# Mutating a minibinder against a cytidine deaminase

A phenylalanine on one of the target's helices sits among several side chains of the starting binder: a tyrosine, an alanine, a glutamate and a leucine. It belongs to cytidine deaminase from a Nitrospirota bacterium, and the sequence here may be just one domain of that protein. The binder is a 66-residue miniprotein. All structures and binding outcomes below come from computation, and none has been measured.

Target sequence: MSELLVLIKAAQEALGFSQPRYSNFSVGVAVQTESGRVYKGSNFENPSLMMSLCAEKVAILKALSEVKEDIKKILILSQEDEYCYPCGSCRQFIYEFCPQAEIYLYSSKGIKKYTIEELLPHAFKR

Starting binder: GHRRERLSEDAEFFRRVIERLLEEAGGRSPEEAREVADRGVRALEDHDDMDAAFYAAAEYLLELRS

Backbone model:
């Protein structure tokens, strides 16, 4: 089975745990480390906020917590079956913590592949 | 005021999320998870910016990996 099929299934599983109480927009993400470990994330929304905890940040933080490996692949999908691009905040986060990761966007129309440099060519350094 | 109340609610939410995520992932003690959350909360309070909070948490996790 291709590594992308594994990630698609993991991200679809994460989608089922999404808690988008205010936007009703669910996102699932799977990240894969250098050794093949997979971590999943889904979005949360807080009543006081505005704040959206992007599914990307959830998955990345889980990976950073457990392993001393680079994140090599990030796969993103949404409930709407449209390509779900990471927001600017998450692009900056990926740039800082997963700069060599390949970013995959999945829909029934196929897969789009990006590097973070393609999505954020003039990244802001922190 | 309202800003202080929002910040307190956002900090509480951030702590719960971080502690839950780190518990789910494994690999960190409850004490370490609280330290990660504390670093993010300080950044949130300093900058009134949840992105800063997640950034600080991630940076601390990298330090713990060292």
């Amino acid at each position: 089975m291709s590594e992308l099929l594994v990630l698609i299934k993991a991200a679809q599983e994460a989608l089922g745990f999404s808690q988008p109480r205010y936007s009703n927009f669910s996102v699932g993400v799977a990240v894969q480390t250098e050794s093949g470990r997979v971590y999943k994330g889904s979005n949360f929304e807080n009543p006081s906020l505005m704040m959206s905890l992007c599914a990307e940040k959830v998955a990345i933080l889980k990976a950073l917590s457990e392993v001393k490996e680079d994140i090599k692949k990030i796969l993103i999908l949404s409930q709407e079956d449209e390509y779900c691009y990471p927001c600017g905040s998450c692009r900056q986060f990926i740039y800082e913590f997963c700069p060599q990761a390949e970013i995959y966007l999945y829909s029934s129309k196929g897969i789009k592949k990006y590097t973070i440099e393609e999505l954020l060519p003039h990244a802001f350094k922190r | 005021g309202h800003r202080r109340e929002r910040l307190s609610e956002d900090a509480e939410f951030f702590r719960r999320v971080i502690e839950r995520l780190l518990e789910e992932a494994g690999g960190r003690s409850p004490e370490e998870a609280r330290e990660v959350a504390d670093r993010g909360v300080r950044a949130l309070e300093d900058h009134d910016d949840m992105d800063a909070a997640f950034y600080a948490a991630a940076e601390y996790l990298l330090e713990l990996r060292s």

That phenylalanine is the target's F97. The binder's helix 3 lies against it and reaches the target's K57 and M51, while helix 1 runs from the target's F44 and N46 to K62. Each trial mutates the reference, meaning the best design so far.

## Trial 1: E59→Q

Q: What does removing the charge at binder position 59, in helix 3, do?

A: With E59→Q, predicted binding is unchanged. Glutamine has nearly the shape of glutamate and rests on the target's F97 just as it did, so the charge seems unnecessary for that contact. Helix 1 loses some packing on the target's L53 and K62 at no apparent cost. The reference stays.

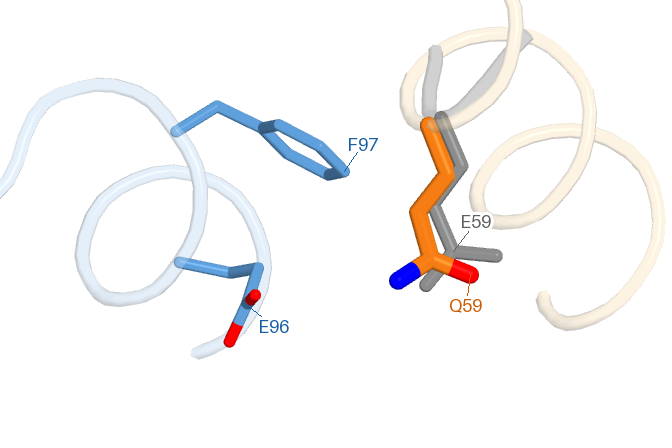
E59→Q beside the target's E96 and F97, with the old side chain gray, the new one orange and target residues blue. Here and below, any dashes link polar atoms that lie close in one sampled model; the text goes by what most predictions agree on, which may be fewer bonds.

## Trial 2: L21→Q/L22→E

Q: How does the binder fare with polar residues replacing two leucines in helix 1?

A: L21→Q/L22→E ranks lower and is dropped. In the reference, L21 lies against the target's V58 and K62, and L22 grazes its L61 and S65. The variant cannot be placed reliably, so its contacts are unknown. Losing hydrophobic surface is a plausible cause, though neither mutation can be blamed individually.

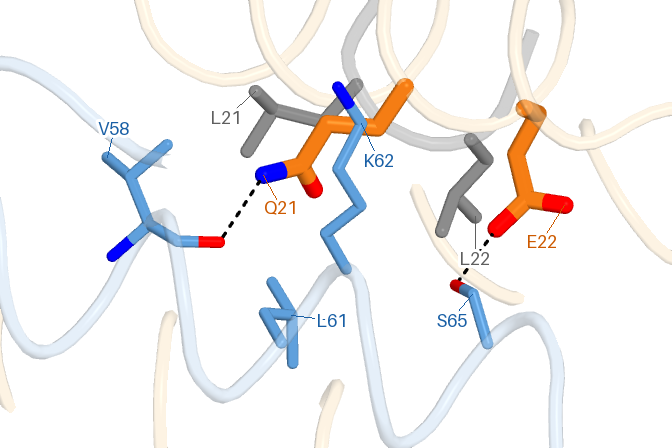
L21→Q/L22→E with the target's V58, L61, K62 and S65.

## Trial 3: A52→N/L61→M

Q: What follows from putting an asparagine and a methionine into helix 3?

A: A52→N/L61→M is inferior by the score, and the reference stands. The binder's A52 only skims the target's R126, while its L61 sits against the target's L64 and S65. No trustworthy pose emerges for the variant. Asparagine is a poorer helix former than alanine and methionine is more flexible than leucine, so either could contribute.

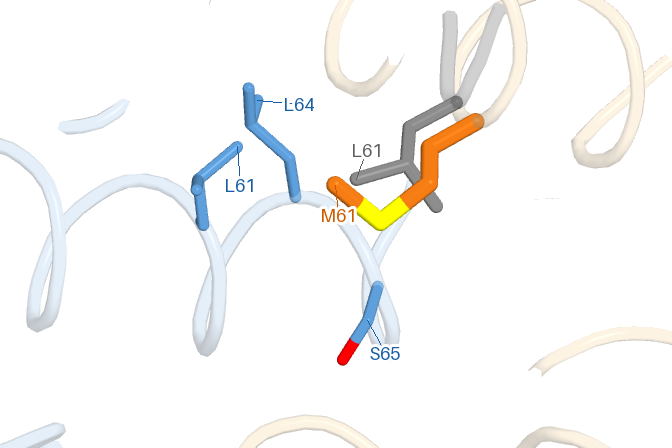
The binder's L61→M mutation with the target's L61, L64 and S65.

## Trial 4: I18→F/L22→F

Q: What happens when two lightly engaged positions in helix 1 become aromatic?

A: I18→F/L22→F is expected to hurt binding and is set aside. Both original residues brush the target's L61, and L22 also brushes S65. The variant's placement is too uncertain to read. Two rings may crowd the interface or the binder's own core, but that is an inference.

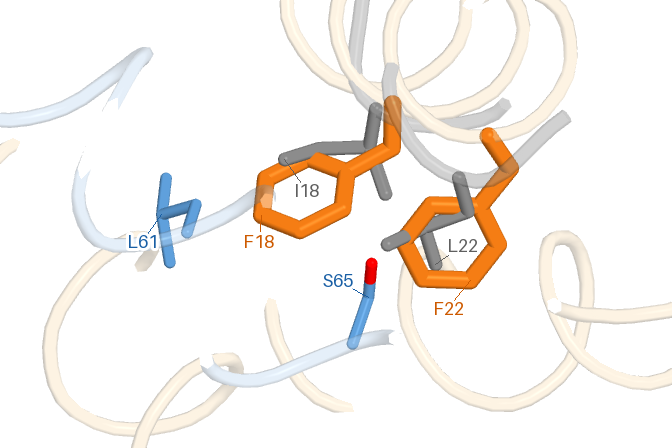
I18→F/L22→F near the target's L61 and S65.

## Trial 5: I18→L

Q: Does it matter where the side chain branches at binder position 18?

A: I18→L scores level with the reference, which is kept. Leucine makes the same glancing contact with the target's L61 as isoleucine does. Farther away, the binder's R65 gains a hydrogen bond to the backbone of the target's K68, without a clear benefit.

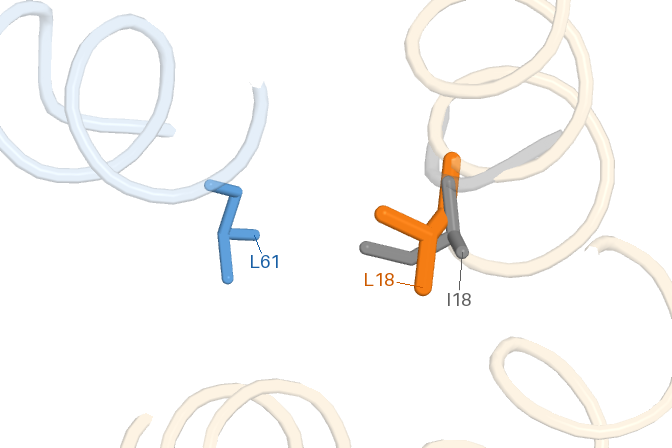
I18→L next to the target's L61.

## Trial 6: L62→M

Q: How does methionine compare with leucine at position 62 of the binder's helix 3?

A: L62→M leaves predicted binding unchanged, so leucine stays. Both side chains lie against the target's F97. They are hydrophobic and similar in volume, which probably lets either cover the ring.

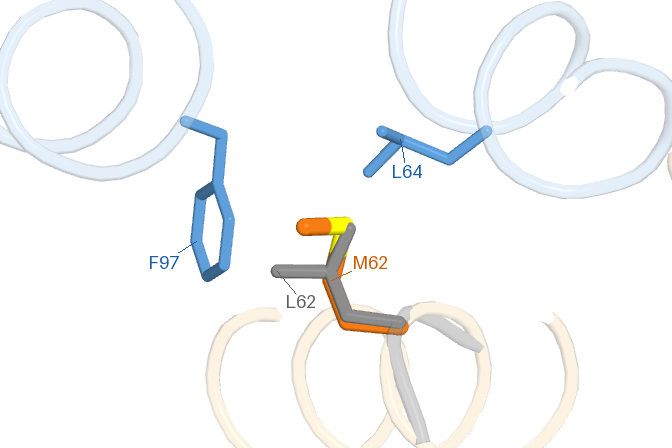
L62→M with the target's L64 and F97.

## Trial 7: L21→Y/L22→I

Q: What do tyrosine and isoleucine do in place of helix 1's leucine pair?

A: L21→Y/L22→I ranks about the same and is not adopted. Y21 keeps the target's V58 and K62 and extends to F44, while I22 settles more firmly on its L61 and S65. The binder's A57 also reaches the target's L61, and R65 bonds to the backbone of E69. However, the salt bridge between the binder's E24 and the target's K62 disappears, so gains and losses may cancel.

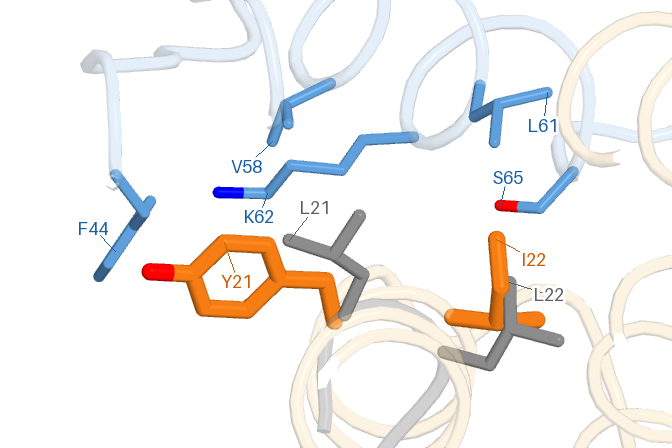
L21→Y/L22→I among the target's F44, V58, L61, K62 and S65.

## Trial 8: F54→T

Q: What is the effect of trading a ring in helix 3 for a small polar side chain?

A: F54→T improves predicted binding and becomes the reference. The phenylalanine lay against the target's L53, K57 and L61. Threonine keeps K57, gives up both leucines and meets F93. A compact side chain may let helix 3 seat more comfortably, even though the ring looked well engaged.

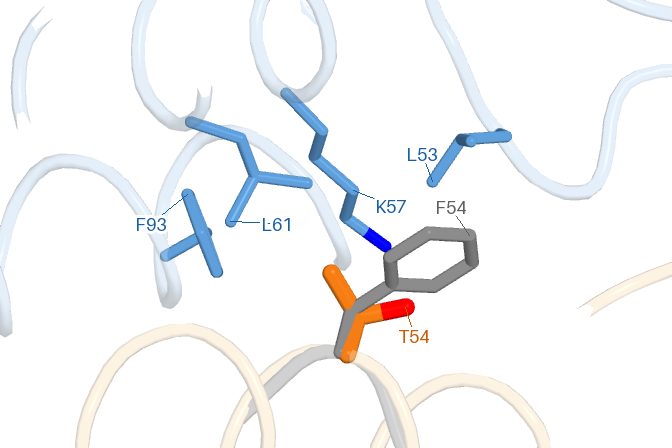
F54→T with the target's L53, K57, L61 and F93.

## Trial 9: L22→P

Q: How does proline behave at position 22, near the end of the binder's helix 1?

A: L22→P scores far below the reference and is discarded. Leucine grazed the target's L61 and S65, and proline grazes S65 and E66. The wider changes say more: the binder's L21, A25 and T54 lose the target's V58, K62 and F93, respectively. New contacts with the target's L53 and E69 do not compensate. Proline lacks the backbone hydrogen that helices use for bonding, so it probably distorts this one.

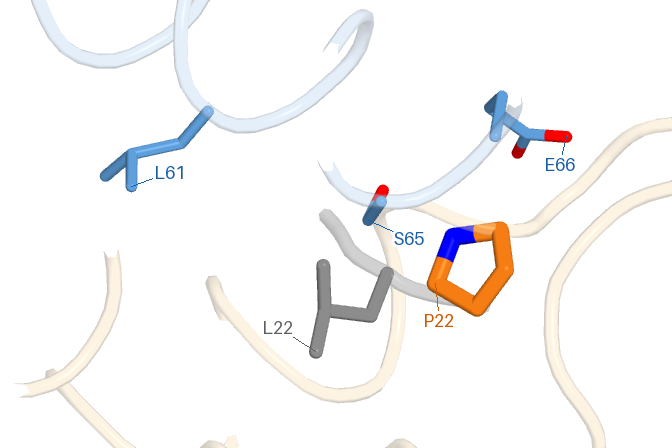
L22→P near the target's L61, S65 and E66.

## Trial 10: E59→F/L62→A

Q: What if one helix 3 neighbor of the target's F97 grows while another shrinks?

A: E59→F/L62→A ranks much lower, and the reference is retained. Both original residues rest on F97, with E59 also close to the like charge of the target's E96. The variant has no dependable pose. Alanine may leave F97 uncovered, or the new ring may not fit, and the trial cannot separate these explanations.

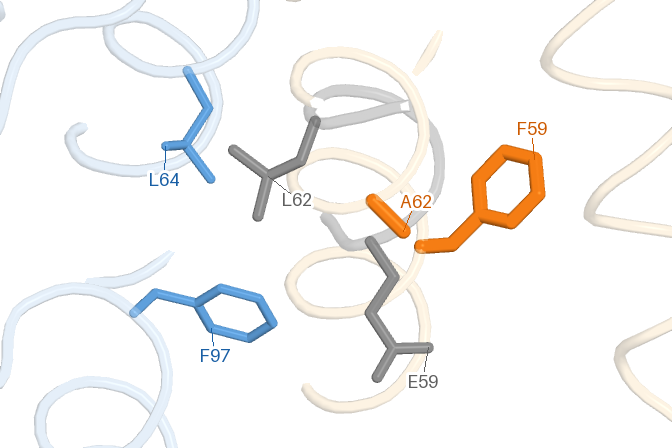
E59→F/L62→A laid onto the earlier design's pose, with the target's L64 and F97.

## Trial 11: T54→V

Q: Does the hydroxyl at binder position 54 matter?

A: T54→V makes no clear difference to the score, and threonine stays. Valine has a methyl in place of the hydroxyl and touches the same target residues, K57 and F93. Together with the phenylalanine comparison, this suggests that size and shape count for more here than polarity.

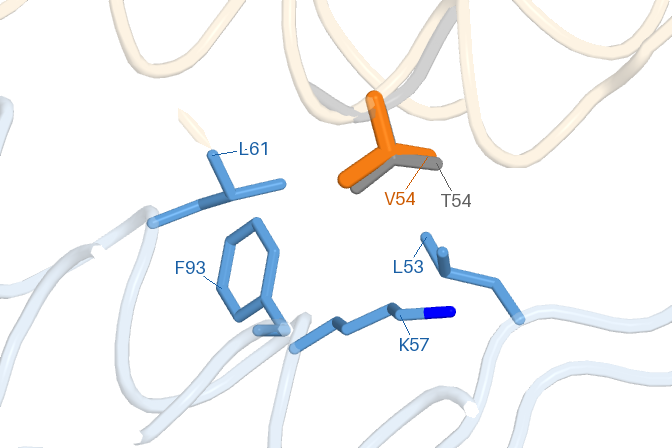
T54→V with the target's L53, K57, L61 and F93.

## Trial 12: F13→W

Q: What does a larger aromatic do at position 13 in the binder's helix 1?

A: F13→W is superior by the score and is carried forward. In the reference, phenylalanine lies across the target's strand residues F44, E45 and N46. Tryptophan keeps these and reaches S52 too. The binder's V17 loses the target's L53 and its L21 loses K62, but the broader ring's coverage of the strands appears to outweigh that.

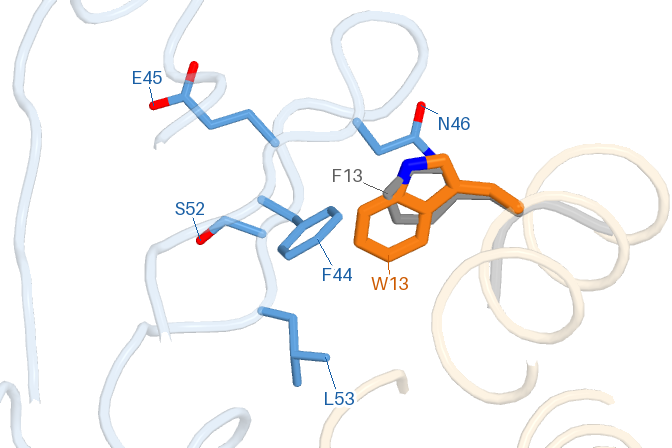
F13→W with the target's F44, E45, N46, S52 and L53.

## Trial 13: R65→K

Q: How does lysine compare with arginine at the end of the binder's helix 3?

A: With R65→K, predicted binding holds steady, so arginine remains. Arginine hydrogen-bonds to the backbone of the target's V67 and lies against V67 and K68. Lysine does likewise, adding contact with L64 and hydrogen bonds involving L64 and K68. Either long, positive side chain seems adequate at this edge.

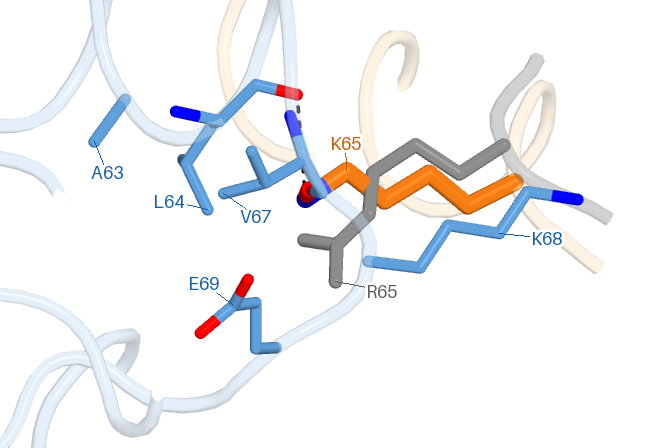
R65→K with the target's A63, L64, V67, K68 and E69.

## Trial 14: M50→F/E59→D

Q: What comes of pairing a new ring with a shorter acid in helix 3?

A: M50→F/E59→D ranks alongside the reference and is not kept. F50 rests on the target's M51, as methionine did. D59 gives up glutamate's contact with the target's F97 and forms a salt bridge with R126. The exchange may be roughly even, although the two mutations could also offset each other.

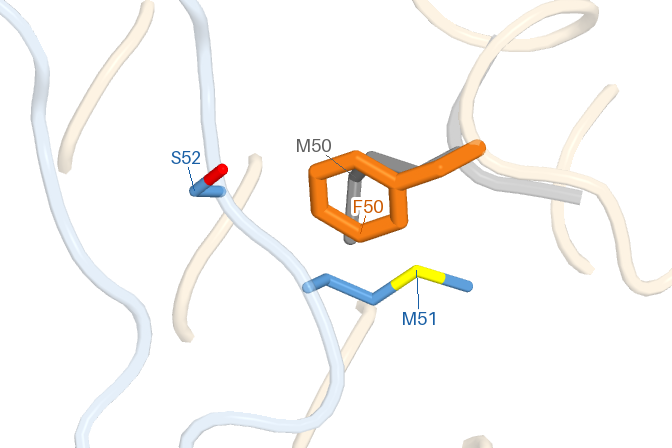
The binder's M50→F mutation beside the target's M51 and S52.

## Trial 15: D10→E/R28→L

Q: What happens with a longer acid in helix 1 and a leucine in the following loop?

A: D10→E/R28→L scores above the reference and replaces it. D10 hydrogen-bonded to the target's N46, whereas E10 lies against M51. R28 bonded to the backbone of the target's S65, whereas L28 packs against that residue. The binder's W13, L21 and A25 gain the target's L49, K62 and E66, respectively, while R65 leaves K68. Closer packing along helix 1 may outweigh the lost hydrogen bonds, but neither mutation is tested alone.

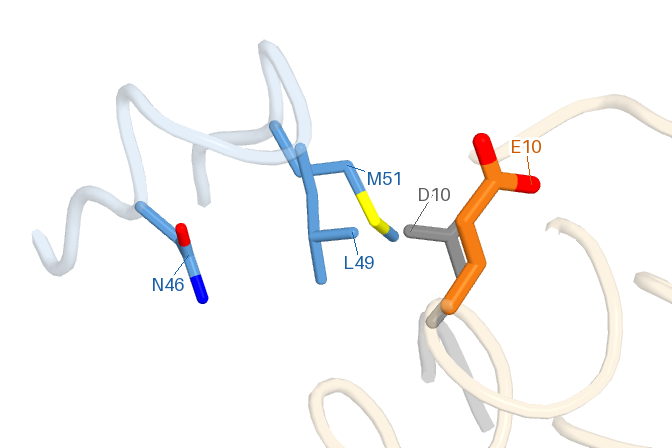
D10→E with the target's N46, L49 and M51.

## Trial 16: R65→K

Q: How does lysine at binder position 65 fare in this new setting?

A: R65→K again leaves predicted binding unchanged, and the reference stays. Arginine now rests on the target's E66. Lysine keeps that contact, packs against S65 and hydrogen-bonds to its backbone. As before, extra contacts at this edge bring no clear gain.

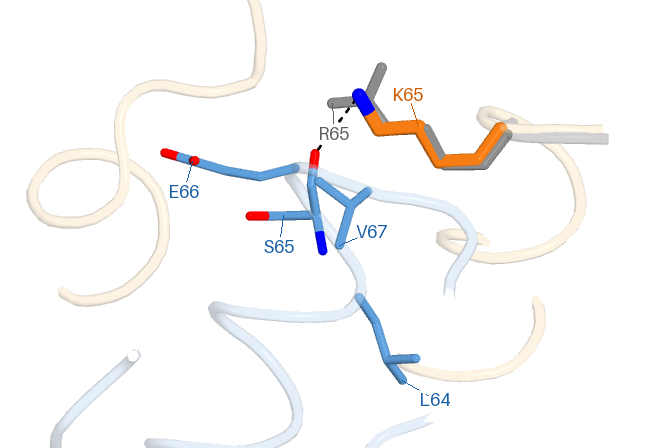
R65→K with the target's L64, S65, E66 and V67.

## The resulting design

The best design comes from trial 15 and carries D10→E/F13→W/R28→L/F54→T. It ranks far higher than the starting binder, and its interface is predicted with confidence.

Final binder: GHRRERLSEEAEWFRRVIERLLEEAGGLSPEEAREVADRGVRALEDHDDMDAATYAAAEYLLELRS

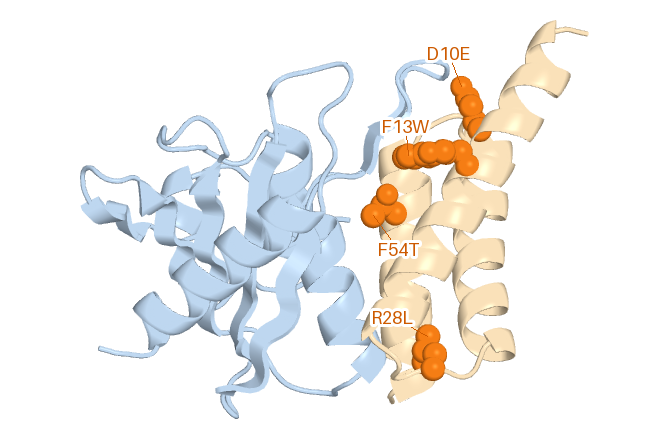
The whole final complex, with the target pale blue, the binder pale orange and side chains that differ from the start as orange spheres.

## What this target wants

On the binder's helix 1, the predictions favor a broad aromatic at position 13, where tryptophan covers the target's F44, E45, N46, L49, M51 and S52. Position 21 appears to suit a sizeable, largely hydrophobic residue against the target's V58 and K62. E10 and L28 are favored as a pair, resting on the target's M51 and S65.

On helix 3, they favor a compact residue at position 54, threonine or valine, against the target's K57 and F93. The binder's Y55, A58, E59 and L62 surround the target's F97, with glutamine tolerated at 59 and methionine at 62. Position 65 accepts arginine or lysine. The final model also has salt bridges from the binder's D51 to the target's K57 and from E24 to K62, though neither acid is mutated in these trials.

The predictions argue most strongly against proline at binder position 22 and the E59→F/L62→A pair. They also disfavor phenylalanine at 54 and the combinations L21→Q/L22→E, I18→F/L22→F and A52→N/L61→M. Additional contacts alone do not reliably raise predicted binding, so each side chain needs to be judged by how it fits its own patch of the target.